# Reviewing a nanobody against a bacterial HxlR-type protein

The target is a bacterial protein containing an HxlR-type helix-turn-helix domain, a fold commonly used to bind DNA.

Target sequence: MKNNLIQYERCATIEKIQKILGGKWKIEILYYLSLRTWRFGELQRQIGDITQSTLTKQLRELETDGFVSRYIYQEIPPKVEYSLTDLGKSFVPILQQMKQWGKENLPHDDNK

The site combines a helix end, the loop after it, a strand and one face of a second helix. The binder is a nanobody (VHH) of 116 residues.

Starting sequence: QVQLVESGGGLVRTGGSLRLSCAASGSDFSNSFWKWYRQAPGLQREWIATILEDGSVEYASSVEGRFTGSRENEETVYLYLNNLEPEDTAVYYCEVYPGSQQRFYWGQGTQVTVSS

All structures and binding outcomes here are computational estimates, and none has been measured. Positions are counted along each chain, without an antibody numbering scheme.

Initially, the binder's CDR1 and CDR2 loops reach target residues S34, L35, R36, V92 and Q96, while CDR3 lies along the helix around target K89 and V92. Framework residues also touch the target. Each round makes substitutions in the reference, meaning the best binder so far, and is compared with it.

## CDR1 and the CDR3 loop

Round 1 combines F to N at position 33 with R to Y at position 103. The predicted grip on the target loosens. In the reference, binder F33 rests on target V92 and Q96, while binder R103 only grazes target P93. The variant has no reliable pose. Losing the aromatic ring may matter, but the two substitutions cannot be separated, and neither is kept.

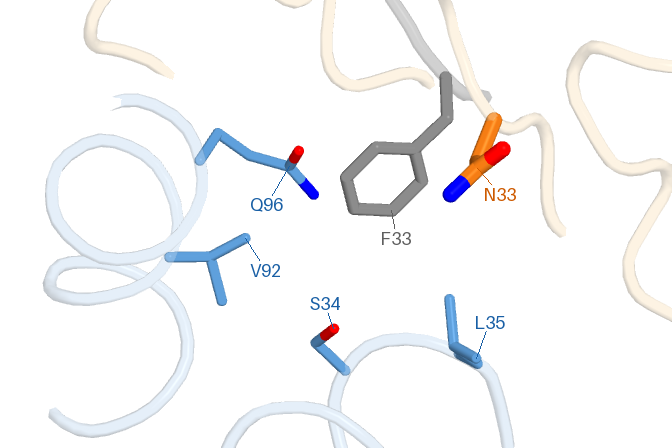
F to N at position 33 near target S34, L35, V92 and Q96, with the old side chain gray, the new one orange and target residues blue. Throughout, dashed lines are the polar contacts of just the one model drawn; the text counts only contacts that most of the models share.

Round 2 changes K to R at position 35. From what the model says, this likely diminishes binding. Binder K35 donates a hydrogen bond to the backbone of target S34, whereas the arginine variant cannot be placed with confidence. The charge is preserved, so the broader tip of arginine may be the difficulty. Lysine stays.

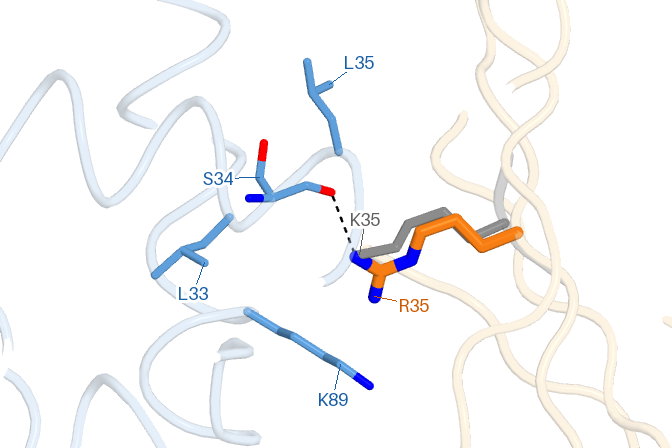
K to R at position 35, with target L33, S34, L35 and K89.

Round 3 changes G to S at position 99. Its predicted effect is to strengthen binding. Neither residue touches the target steadily, but the pose shifts. Binder K35 now packs on target L35, binder E58 packs on target R36, and binder S61 hydrogen-bonds to target K79. Meanwhile, binder F33 leaves target V92 and Q96, and binder Y37 loses its hydrogen bond to target K89. Replacing a flexible glycine may act indirectly, through the shape of CDR3. This variant becomes the reference.

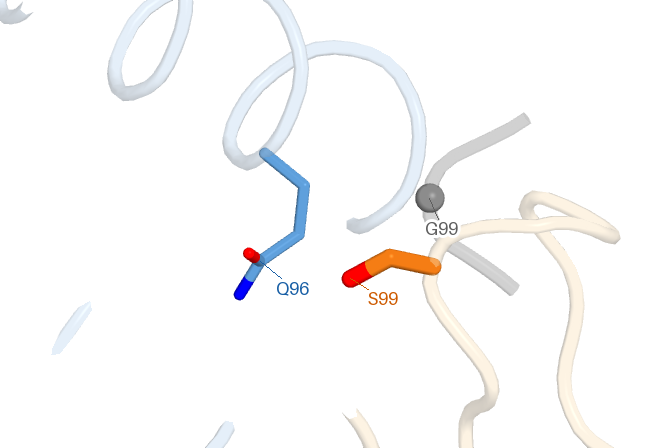
G to S at position 99, with target Q96.

## The CDR2 salt bridge and the CDR3 face

Round 4 changes E to D at position 58. Given this substitution, the model would expect improved binding. Both acids pack on target R36 and form a salt bridge with it, and the bond from binder S61 to target K79 disappears. The contacts do not explain the gain, though a shorter acid may hold the same charge pair with less flexibility to give up. D58 is carried forward.

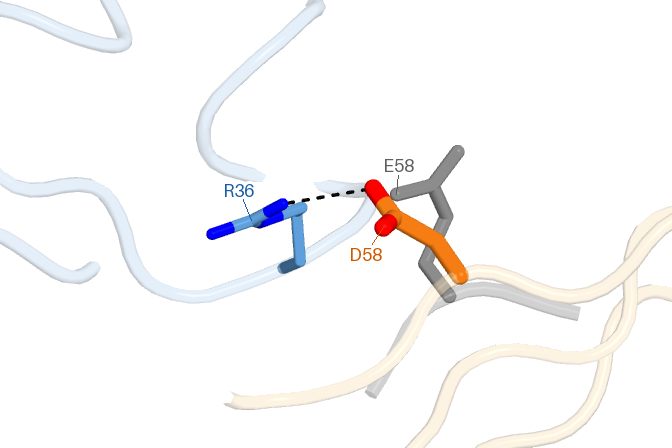
E to D at position 58, with target R36.

Round 5 changes Y to S at position 97. The modelled grip loosens sharply. Binder Y97 spreads across target V92, P93 and Q96, and with serine no dependable pose emerges. A small polar side chain probably cannot cover this partly hydrophobic helix surface, so tyrosine remains.

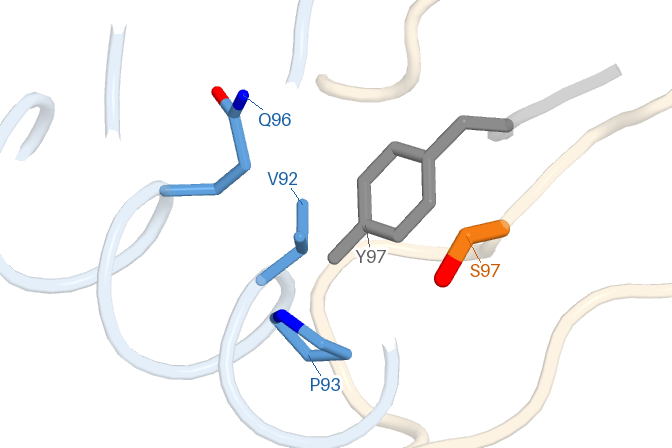
Y to S at position 97, with target V92, P93 and Q96.

Round 6 pairs Q to L at position 101 with F to W at position 104. The model suggests that the pair reduces binding. Position 101 has no lasting target contact in either form. Binder W104 keeps the phenylalanine's packing on target K89 and V92 and adds a hydrogen bond to the K89 backbone. These contacts do not account for the decline, and the pair is dropped.

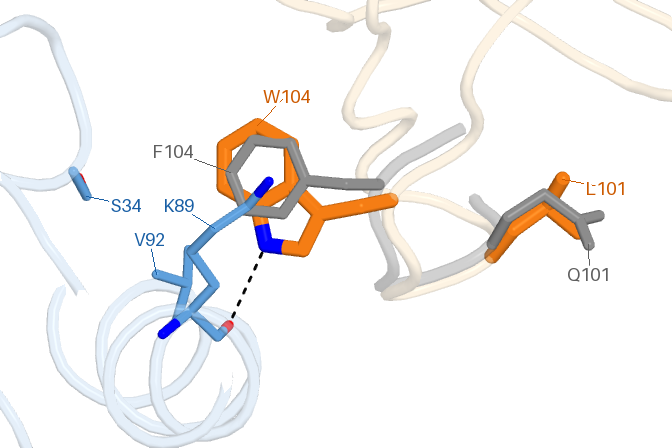
F to W at position 104 and Q to L at position 101, with target S34, K89 and V92.

Round 7 pairs P to S at position 98 with F to W at position 104. Together they are predicted to strengthen binding. Neither residue at position 98 makes steady contact, and binder K35 stops packing on target L35. Binder W104 again packs on target K89 and V92 and bonds to the K89 backbone, which its indole NH allows and phenylalanine cannot do. Since tryptophan also appears in round 6, its partner substitution evidently matters, and neither change earns the credit alone. Both enter the reference.

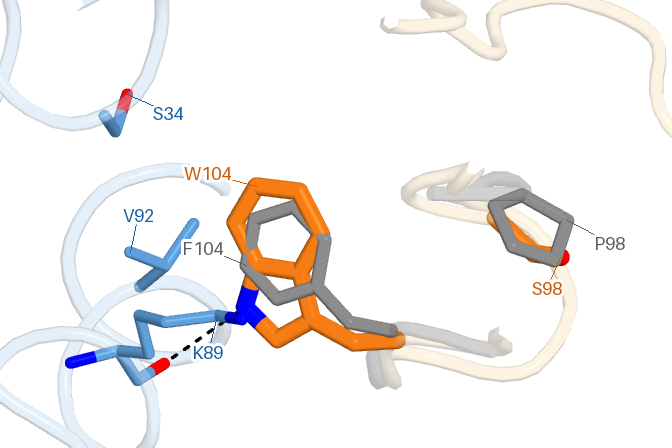
F to W at position 104 and P to S at position 98, with target S34, K89 and V92.

Round 8 combines D to T at position 58 with Y to L at position 97. The model expects greatly diminished binding. Binder T58 has no salt bridge and only brushes target R36, while binder L97 hardly reaches target V92, P93 and Q96. Binder K35 gains packing on target L35 and binder Q102 on target P93, but binder F33 loses its hold on target L35. Two contact patches weaken at once, so the blame cannot be divided. The reference stands.

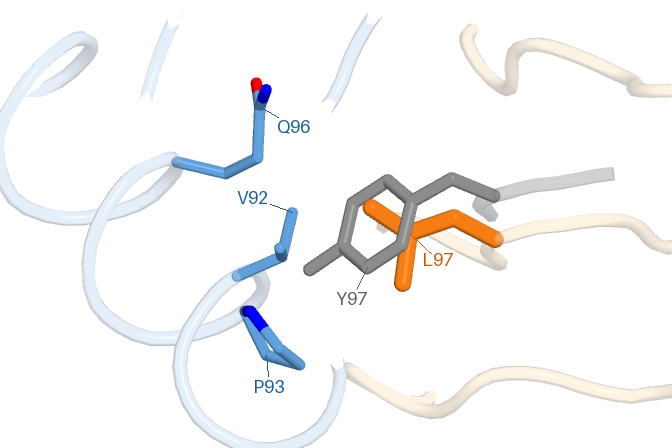
Y to L at position 97, with target V92, P93 and Q96.

Round 9 changes Q to I at position 102. The computed grip becomes much looser. Binder Q102 packs on target Q97. Isoleucine keeps that contact and adds target P93, but binder Y97 loses its packing on target V92. The branched side chain may disturb how the tyrosine sits, making the extra hydrophobic contact a poor trade. Glutamine is retained.

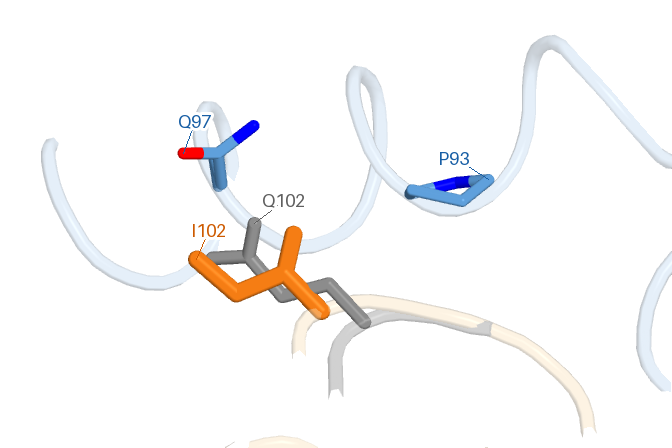
Q to I at position 102, with target P93 and Q97.

## Around target L35 and Q96

Round 10 changes F to I at position 33. According to the model, this likely diminishes binding greatly. Binder F33 packs on target L35, whereas isoleucine only skims target L35 and Q96, although binder K35 picks up packing on that leucine. Hydrophobicity alone seems insufficient without the reach and flat face of the ring. F33 stays.

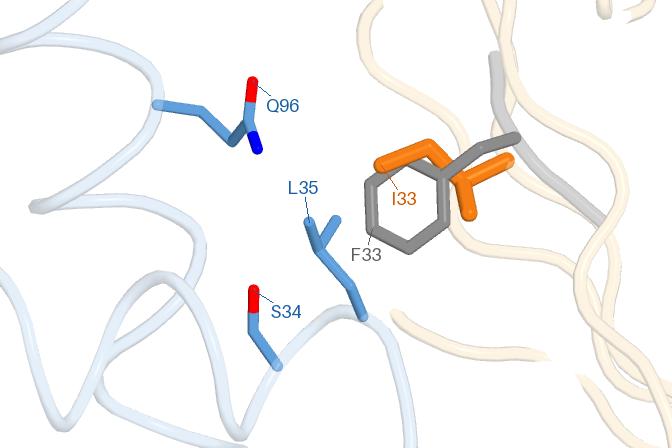
F to I at position 33, with target S34, L35 and Q96.

Round 11 changes S to N at position 99. This leaves predicted binding about as it is. Binder S99 has only marginal contact with target Q96, while asparagine packs on it and forms a hydrogen bond. That bond may merely replace bonds to water, for little net gain. The reference keeps serine.

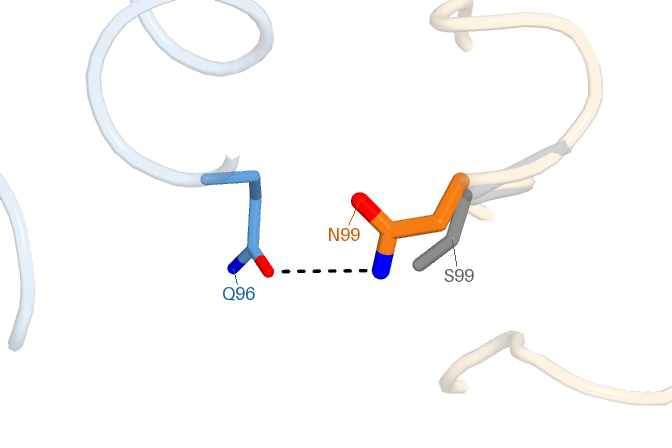
S to N at position 99, with target Q96.

Round 12 changes Y to V at position 97. With valine, the model would expect diminished binding. It packs on target P93 and Q96 but misses target V92, which tyrosine covers. Elsewhere, the backbone of binder N31 bonds to target Q96, binder F33 gains packing on target S34 and Q96, and binder D58 loses packing on target R36. The new contacts apparently fail to make up for the smaller side chain, and the variant is set aside.

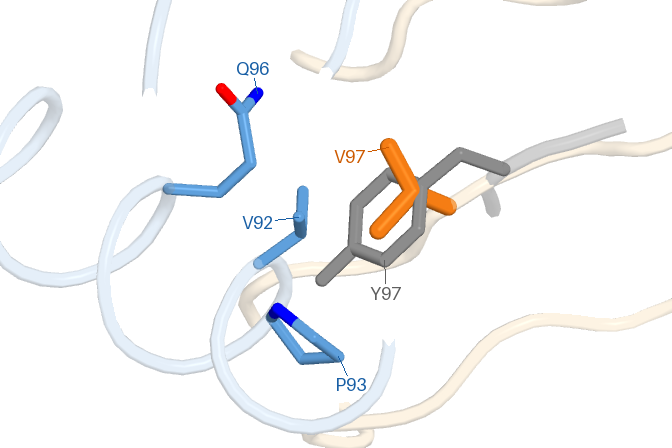
Y to V at position 97, with target V92, P93 and Q96.

Round 13 combines Y to P at position 59 with Y to G at position 97. The predicted grip loosens greatly. In the reference, binder Y59 just grazes target R36 and binder Y97 covers target V92, P93 and Q96. The variant yields no trustworthy pose. Removing the side chain at 97 fits the earlier losses there, but proline could also distort the backbone beside binder D58. Neither is kept.

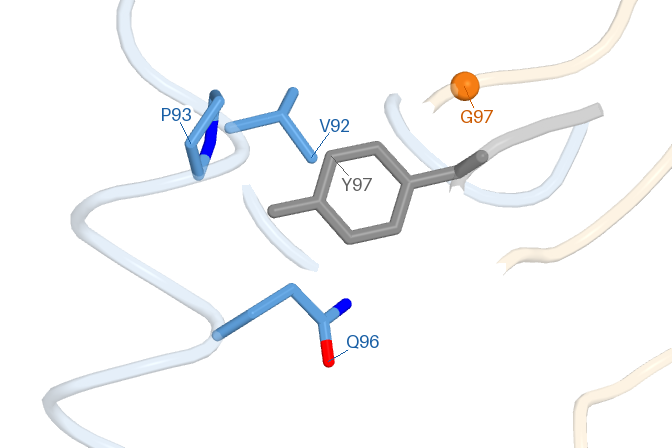
Y to G at position 97, with target V92, P93 and Q96.

## The binder's contacts along target S34 to R36

Round 14 combines F to Y at position 33 with D to E at position 58. From the model's estimate, binding likely falls a long way. Binder Y33 still packs on target L35 and adds a hydrogen bond to target Q96. Binder E58 preserves the packing and salt bridge with target R36, and binder K35 gains packing on target L35. Nothing in these contacts explains the loss, and the reference is unchanged.

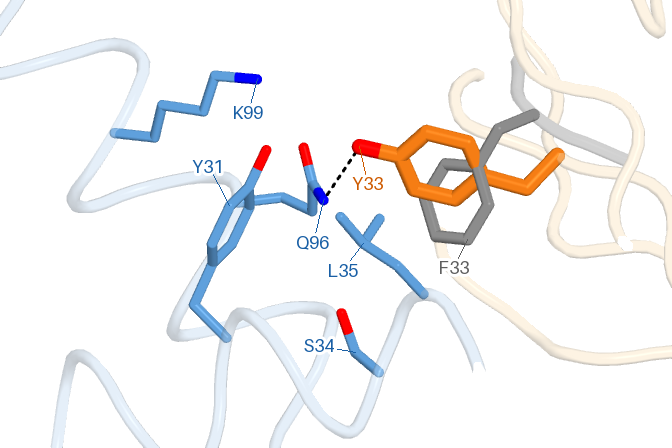
F to Y at position 33, with target Y31, S34, L35, Q96 and K99.

Round 15 makes F to Y at position 33 alone. Its computed effect is to weaken binding. The ring stays on target L35, now joined by binder K35, and the tyrosine hydrogen-bonds to target S34. Accommodating the hydroxyl may cost more than that bond returns. The drop is smaller than in round 14, which supports the preference for D over E at position 58. Phenylalanine remains.

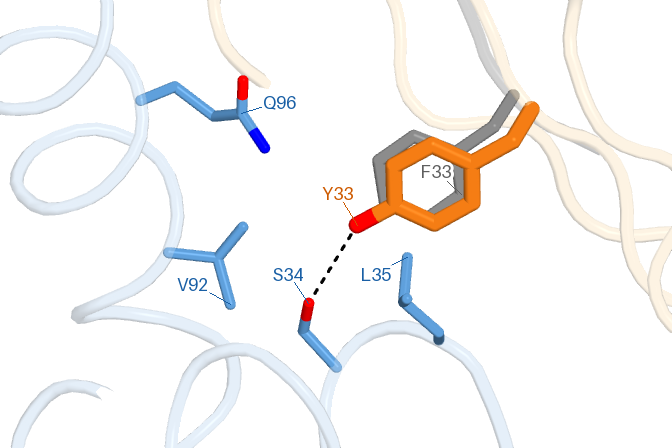
F to Y at position 33, with target S34, L35, V92 and Q96.

Round 16 changes K to Y at position 35. Given tyrosine here, the model would expect much poorer binding. It keeps a hydrogen bond to the backbone of target S34 and adds packing on target L35, so the contacts offer no clear cause. Taken with the arginine result, this suggests that the position suits lysine's slender chain and compact charged tip. K35 is retained.

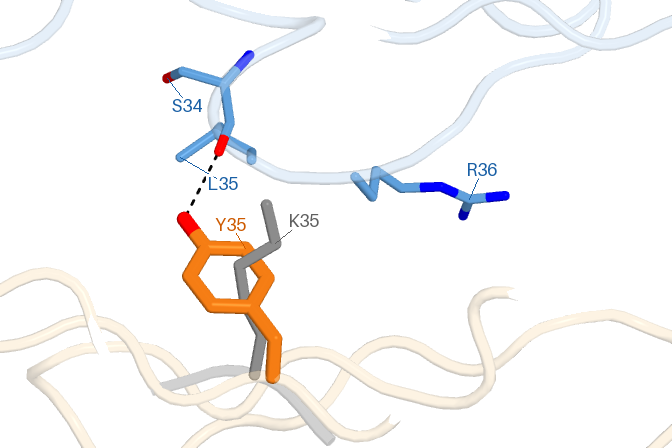
K to Y at position 35, with target S34, L35 and R36.

Round 17 combines L to F at position 52 with E to R at position 53. The modelled grip slackens severely. In the reference, binder L52 lightly touches target L35, and binder E53 lightly touches target K99. The variant's pose is too uncertain to read. Added bulk near the leucine or a positive charge near the lysine could each be responsible, and both substitutions are discarded.

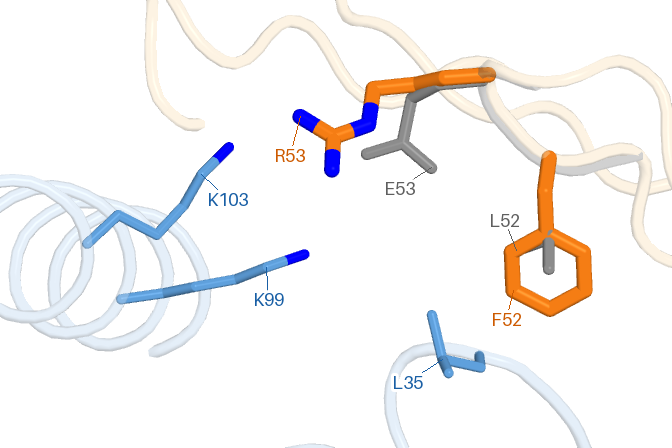
L to F at position 52 and E to R at position 53, laid onto the reference pose, with target L35, K99 and K103.

Round 18 combines F to Y at position 33 with W to F at position 104. The model indicates that binding likely drops steeply. Binder Y33 keeps the packing on target L35, which binder K35 joins, and bonds to the backbone of target S34. Binder F104 still packs on target K89 and V92 but lacks the bond to the K89 backbone, and binder Y97 comes off target V92. The loss exceeds that of Y33 alone, suggesting that tryptophan contributes in this setting. The reference holds.

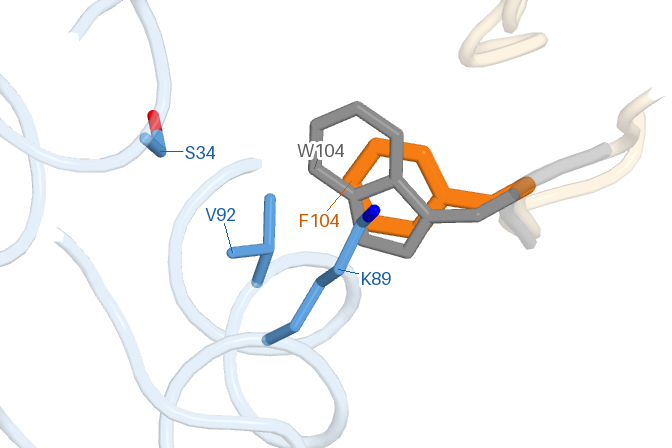
W to F at position 104, with target S34, K89 and V92.

Round 19 changes D to N at position 58. The predicted effect is weaker binding. Asparagine still packs on target R36 but forms no salt bridge, while binder K35 gains packing on target L35. Because the two side chains are nearly the same size, the missing charge is the likely cause. Aspartate stays.

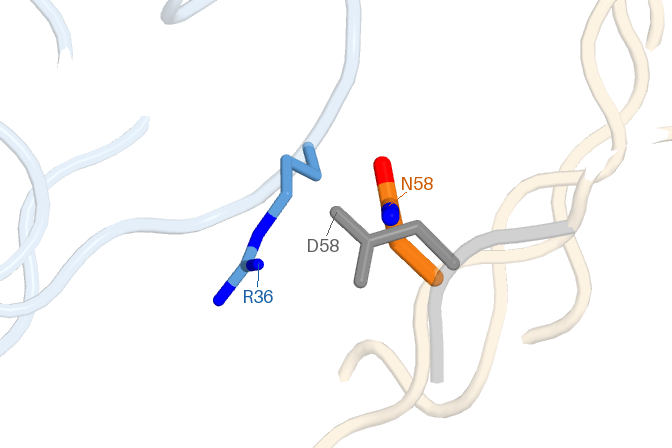
D to N at position 58, with target R36.

## The whole interface

The best design is the reference from round 7. It carries E to D at position 58, P to S at position 98, G to S at position 99 and F to W at position 104. It is predicted to bind far better than the starting nanobody, with moderate confidence in the modelled interface.

Final sequence: QVQLVESGGGLVRTGGSLRLSCAASGSDFSNSFWKWYRQAPGLQREWIATILEDGSVDYASSVEGRFTGSRENEETVYLYLNNLEPEDTAVYYCEVYSSSQQRWYWGQGTQVTVSS

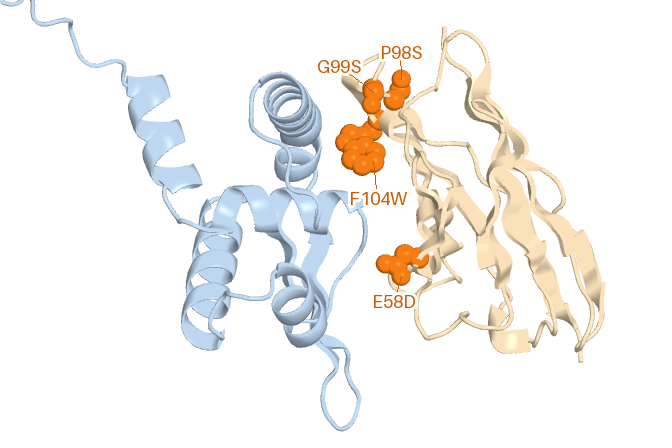
The final complex, with the target pale blue, the binder pale orange and side chains that differ from the start as orange spheres.

The predictions favor a binder that holds two neighboring patches. Along target S34 to R36, they favor phenylalanine at binder position 33 against the leucine, lysine at 35 bonding to the serine backbone, and a short acid at 58 paired with the arginine. On the helix from target K89 to Q97, they favor a broad tyrosine at binder position 97, glutamine over isoleucine at 102 and, alongside serine at 98, a tryptophan at 104 that both packs and donates a backbone hydrogen bond. Position 99 does better with serine than glycine and accepts asparagine equally well. Binder W47 on target R36, binder T50 on the target L35 backbone and the salt bridge from binder E95 to target K89 persist in the model but are untested.

The predictions argue against shrinking binder Y97, replacing F33 even with tyrosine, enlarging K35, or lengthening or neutralizing D58. An added contact is not enough to justify a substitution, since several variants gain one and are still expected to bind less well.